The target was large subunit ribosomal protein L25 from Anaerobranca.

Target sequence: MGEIVLKAERRLKKKPNFLPGVVYGKNFTSTPVNFDLKDVKKILSSSGEKAKVQLEFENNNYSGVIKEVQWDLLNKDKPIHMDVYVVPKNEIITLNIPVIFTGIEELHGKRLILQTFKDEIEVKGKLEDIPEKIVINVSDKQKGDFIKAKDLPIPSNVVLKDSEEEIIGEILEVDTIDDTDDTTNEEKVQ

Starting minibinder sequence: QELAEEFKGMDLEEFIFFMRAMYRQMKEMGEEDGMSEEEVEEKFMKEFFKNFSQYLDVKEELENQ

Predicted starting complex, target first:
């Protein structure tokens, strides 16, 4: 529904300005395709490797999600192949989606750091309901706080598949000699 | 045979990526049908050898032209 259009054609041969790949799904036979490289670059730069896409293929439109991007070993910015999973409307699927932390600079200003243990979570729901990422602001966290999977702002129509008690991150204090006062103290001028 | 034209244009790496996608599809369908992973793997291996044989035949024909 606001997804970027990804044009594809059946692949009979590699072509300049196209990225080879495969589209597949439960009711979609695995098909080798050429993806329009301009569309691919636009999607990857704006939405990442797990983006939702509107696949345009053989005069039909399908809802899909990028399942994997294969990257060149020598040039990590160059994709060499891409898999797109076509999702029927209303199908319930399980995906791992990234967790993005904001407010990190505010923590650093208080001599606190965020140690992350996971950067993705597993969720289940309809494709249209699953967000492309989960954003959690940690600026107000304190020393010793944990960020657990249950603390993440998961939409109500999406099911968290990871354990609710799974620790995603921890707020730690940066200790230094004689400057180990609680970082919740008022501003130190230095 | 319906993939013969597509196979003509694939190198081996692309063929492997294609088969990986097929495995994912079979795994998704197998879970819905209540199949064990072992059953899915057995079905996949049959499809793999069938497709790989066709791939090799197509590539051999191209080399002999």

All structures and binding outcomes described here were predicted by computation, not measured.

## Trial 1: Phe18→Val

Phe18→Val appeared to hurt predicted binding severely. In the starting design, Phe18 on the binder's second helix lay against target Val22, Ser30 and Pro32, whereas the variant could not be placed reliably on the target. Valine was probably too short to cover this largely nonpolar patch, and its branched side chain is also less suited to a helix.

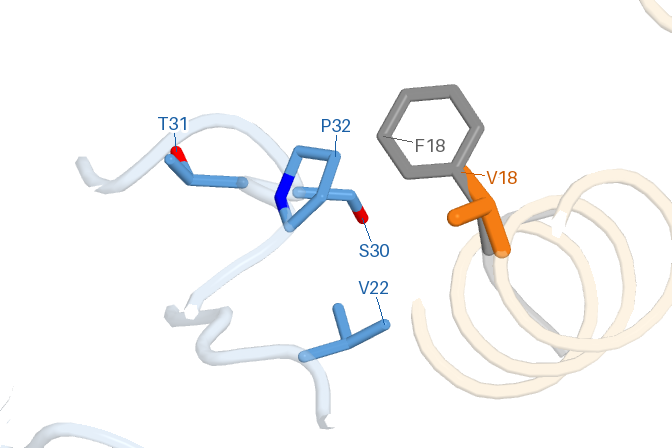
Phe18→Val beside target Val22, Ser30, Thr31 and Pro32, with the old side chain gray, the new one orange and target residues blue. Throughout, dashed lines are the polar contacts of just the one model drawn; the text follows the consensus of the predictions, so the two can differ.

## Trial 2: Asp11→Phe

The Asp11→Phe variant was predicted to bind worse than the incumbent, still the starting design. Asp11, in the loop between the binder's first two helices, had formed a salt bridge with target Lys14. The variant's binding position was uncertain, but removing a negative charge near that lysine was a plausible cost.

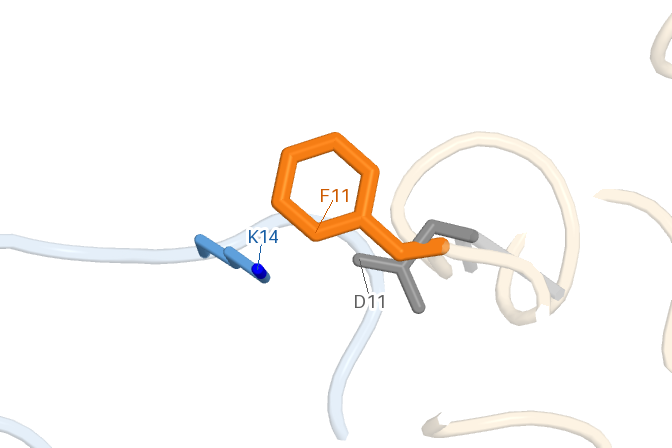
Asp11→Phe beside target Lys14.

## Trial 3: Phe17→Tyr

Modelled binding by the Phe17→Tyr variant resembled that of the incumbent. From the second helix, either ring rested against target Gln70 and His81, and the added hydroxyl found no steady hydrogen-bond partner on the target. Binder Arg20 gained a salt bridge with target Asp83, without evident benefit. The site appeared to accept either aromatic residue, and Phe17 was retained.

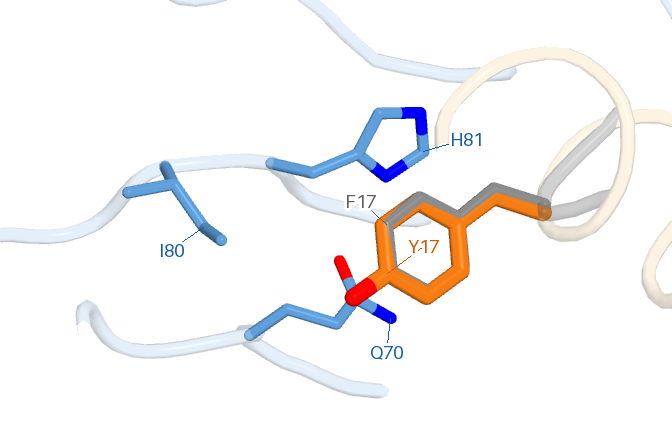
Phe17→Tyr with target Gln70, Ile80 and His81.

## Trial 4: Arg20→Lys

The computed verdict on Arg20→Lys was neutral. Arg20, on the binder's second helix, had paired with target Glu68, while lysine kept the charge but made no lasting target contact. This salt bridge therefore seemed to contribute little, and the incumbent stood.

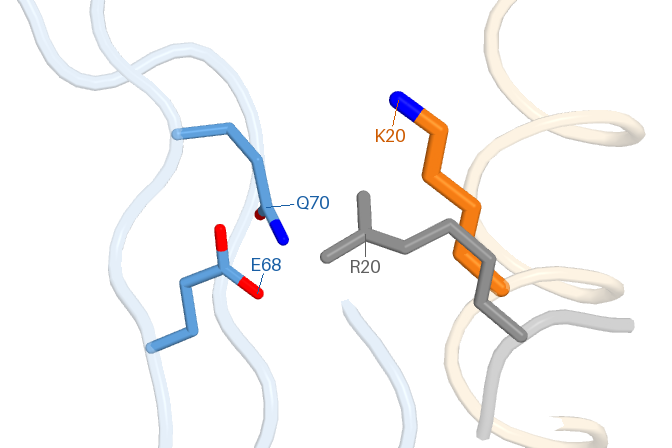
Arg20→Lys near target Glu68 and Gln70.

## Trial 5: Glu6→Tyr

With Glu6→Tyr, predicted binding improved. Glu6, on the binder's first helix, had formed a salt bridge with target Arg10 and touched target Leu12 and Pro32. Tyrosine replaced the bridge with a hydrogen bond, kept the other contacts and also lay against target Arg11, which gained a salt bridge with binder Glu14. The ring probably supplied broader packing while preserving a polar link. The variant became the incumbent.

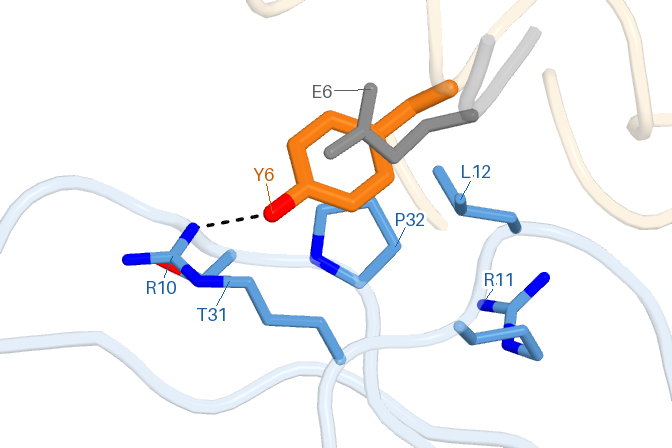
Glu6→Tyr among target Arg10, Arg11, Leu12 and Pro32.

## Trial 6: Met10→Glu

Built from the new incumbent, the Met10→Glu variant was predicted to be by far the weaker binder. Met10, in the binder's loop, had leaned on target Pro32, and no dependable arrangement of the complex emerged with glutamate. Because binder Tyr6 and Phe18 met the same proline, the change likely put a charge into a hydrophobic cluster.

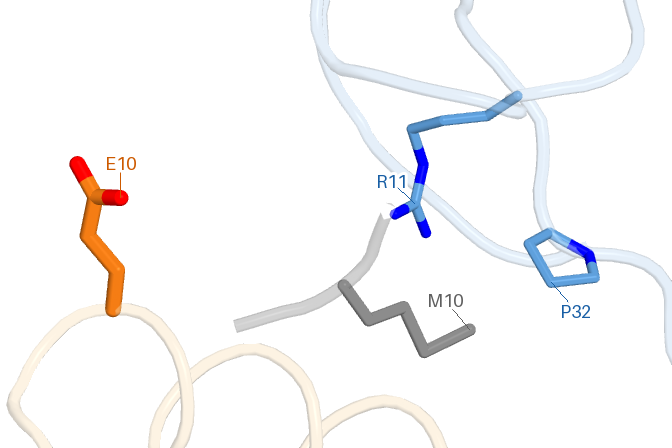
Met10→Glu, laid onto the earlier design's pose, near target Arg11 and Pro32.

## Trial 7: Ala21→Trp

Ala21→Trp seemed to do great harm to modelled binding. Ala21, on the binder's second helix, had sat against target Val22, and the tryptophan variant had no well-defined placement. The helix probably approached the target's strands too closely here to accommodate a bulky indole ring.

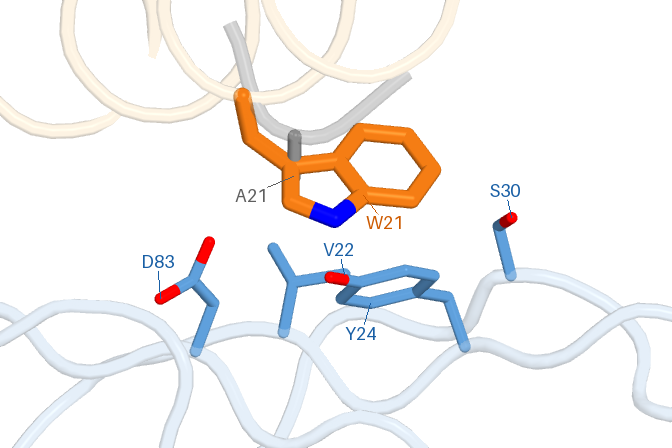
Ala21→Trp with target Val22, Tyr24, Ser30 and Asp83.

## Trial 8: Glu2→Asp + Ala21→Trp + Arg24→Lys

The Glu2→Asp + Ala21→Trp + Arg24→Lys variant was predicted to bind far worse. In the incumbent, Glu2 on the first helix had no stable target contact. On the second helix, Ala21 touched target Val22, and Arg24 lay against target Tyr24 while pairing with target Glu68. The variant yielded no trustworthy complex. Tryptophan alone had already caused a large loss, so the effects of the other two changes could not be judged.

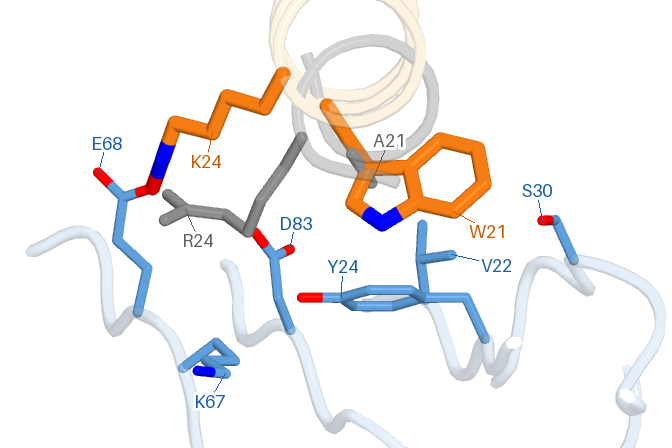
Ala21→Trp + Arg24→Lys near target Val22, Tyr24, Glu68 and Asp83.

## Trial 9: Glu32→Asp

Predicted binding by the Glu32→Asp variant surpassed that of the incumbent. Glu32, late in the binder's second helix, had formed a salt bridge with Lys26 in a target loop. Aspartate preserved the bridge and also packed against the lysine, suggesting that the shorter side chain held the same charge in a snugger fit. The change was carried forward alongside Tyr6.

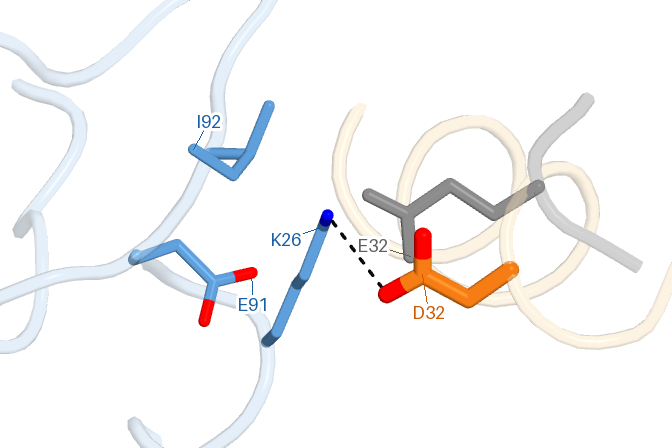
Glu32→Asp with target Lys26, Glu91 and Ile92.

## Trial 10: Phe17→Glu + Phe18→Val + Glu31→Ser

For Phe17→Glu + Phe18→Val + Glu31→Ser, the computed verdict was a large loss. All three positions lay on the binder's second helix. Phe17 had contacted target Gln70, Ile80 and His81, Phe18 had covered target Val22, Ser30 and Pro32, and Glu31 had only grazed target Thr94 and Lys161. The variant could not be positioned with confidence. Losing both rings was the likely cause, although Phe18→Val had been very damaging alone and the other changes were not isolated.

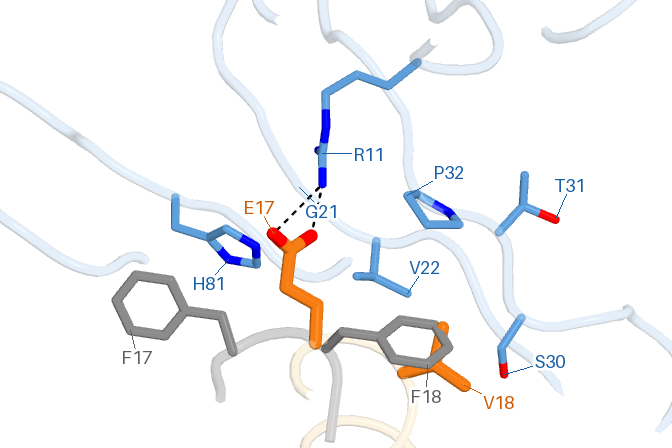
Phe17→Glu + Phe18→Val near target Val22, Ser30, Pro32 and His81.

## Trial 11: Phe17→Ile

With Phe17→Ile, predicted binding deteriorated sharply. Isoleucine still reached target Gln70 and His81 but no longer touched Ile80. That difference hardly explained so large a loss, since the starting design had also lacked a steady contact there. Given that tyrosine had been tolerated, the position probably needed a flat aromatic ring and not merely a hydrophobic side chain.

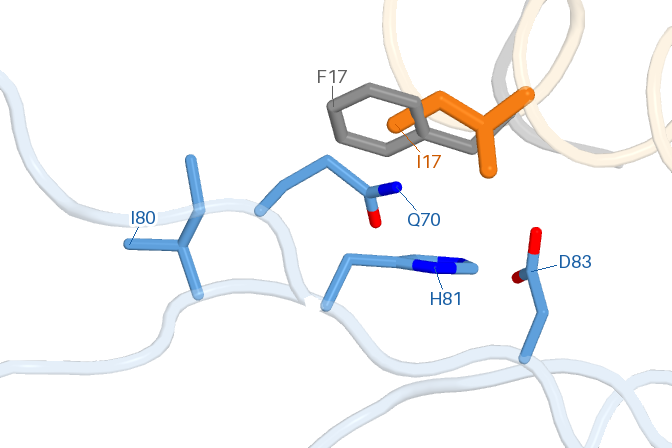
Phe17→Ile with target Gln70, Ile80, His81 and Asp83.

## Trial 12: Asp11→Ala + Phe17→Asn + Gln25→His

Derived from the incumbent, the Asp11→Ala + Phe17→Asn + Gln25→His variant was modelled as a much weaker binder. Binder Ala11 lost the salt bridge with target Lys14. Asn17 hydrogen-bonded to target Gln70 and touched target His81, but gave up the ring's wider packing. Gln25, on the binder's second helix, had hydrogen-bonded to target Ser30 and the backbone of target Gly25 and Phe28. Histidine lay against target Tyr24 and Gly25 but kept only the bond to Gly25. Binder Glu28 also lost contact with target Lys26. Any of these differences could have contributed.

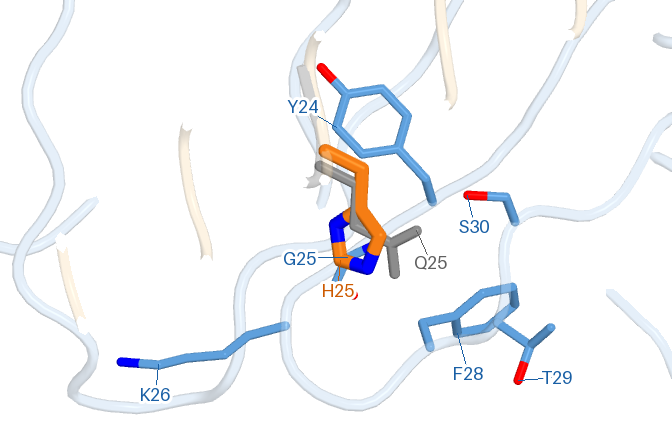
Gln25→His beside target Tyr24, Gly25, Phe28 and Ser30.

## Trial 13: Tyr6→His

Tyr6→His appeared to weaken computed binding greatly. Histidine remained against target Leu12 and Pro32 and hydrogen-bonded to the backbone of target Arg11. However, it lost tyrosine's hydrogen bond to target Arg10 and its packing against both arginines, while binder Glu14 lost a salt bridge with target Lys14. Glutamate and tyrosine had each engaged target Arg10, so failure to reach that residue may have mattered.

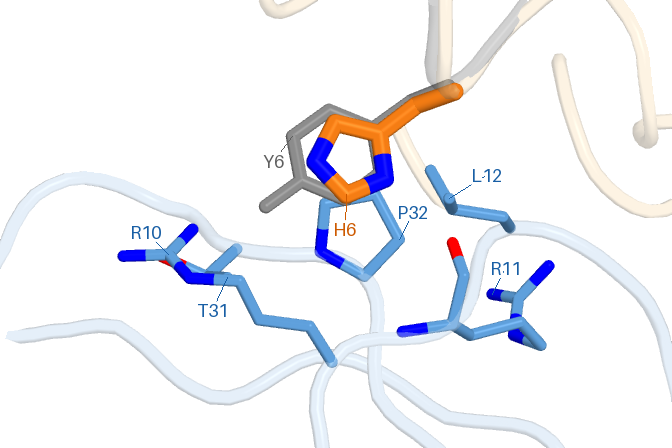
Tyr6→His among target Arg10, Arg11, Leu12 and Pro32.

## Trial 14: Gly9→Asp

The Gly9→Asp variant was predicted to bind the target better. Gly9, at the end of the binder's first helix, had only brushed target Leu12. Asp9 lay against target Lys13 and engaged target Lys14 through a salt bridge and hydrogen bonds involving the backbones. Binder Asp11 lost its own bridge to that lysine, so the new aspartate apparently took over its role with a more extensive hold on the basic loop. This variant became the incumbent.

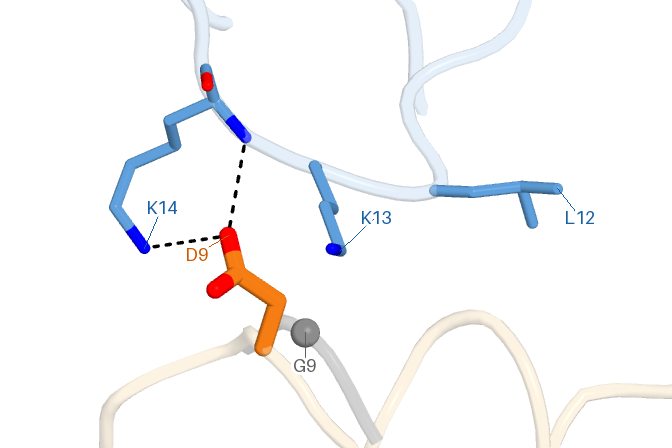
Gly9→Asp beside target Leu12, Lys13 and Lys14.

## Trial 15: Glu13→Leu + Glu28→Ala + Lys46→Pro

Modelled binding by the Glu13→Leu + Glu28→Ala + Lys46→Pro variant exceeded that of the incumbent. On the binder's second helix, position 13 only skimmed target Ile80 before and after, while Ala28 kept the contact with target Lys26 and added target Tyr85. Position 46, on the third helix, made no persistent target contact in either form.

Elsewhere, binder Arg20 gained a salt bridge with target Asp83, and binder Gln25 a hydrogen bond to the backbone of target Ser30. Packing was lost between binder Phe17 and target Ile80, and between binder Asp32 and target Lys26. The smaller Ala28 may have let the helix settle differently, but no single change could be credited. All three were kept.

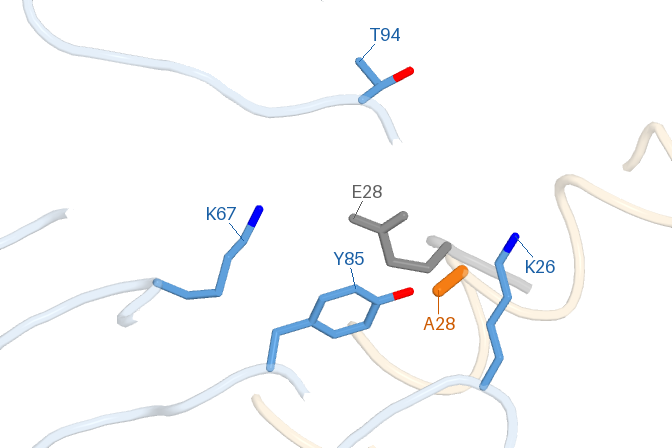
Glu28→Ala with target Lys26, Lys67, Tyr85 and Thr94.

## Final design

The best design carried Glu6→Tyr + Gly9→Asp + Glu13→Leu + Glu28→Ala + Glu32→Asp + Lys46→Pro. It was predicted to bind far better than the starting design, and its interface was modelled with confidence.

Final sequence: QELAEYFKDMDLLEFIFFMRAMYRQMKAMGEDDGMSEEEVEEKFMPEFFKNFSQYLDVKEELENQ

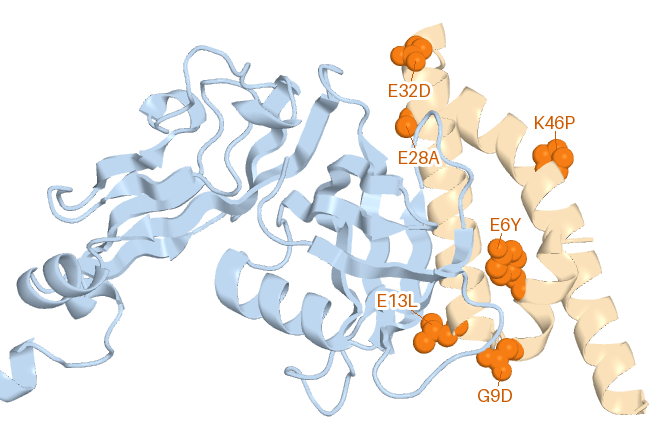
The whole final complex, with the target pale blue, the binder pale orange and side chains that differ from the start as orange spheres.

## What the predictions favored

The predictions favored a hydrophobic center on the binder: an aromatic ring at position 17 against target Gln70 and His81, phenylalanine at 18 over target Val22 and Pro32, nonpolar methionine at 10 on that proline, and a small residue at 21. Tyrosine at 6 extended this packing while hydrogen-bonding to target Arg10.

Around that center, they favored acidic residues facing the target's basic loops, notably aspartates at 9 and 32 for target Lys14 and Lys26. Binder Glu14, Arg24 and Gln25 supplied further polar contacts, although their individual worth was not isolated, and position 20 tolerated lysine. The changes to avoid were loss of the ring at 17 or 18, a negative charge at 10, bulk at 21, histidine at 6, and phenylalanine in place of the aspartate at 11.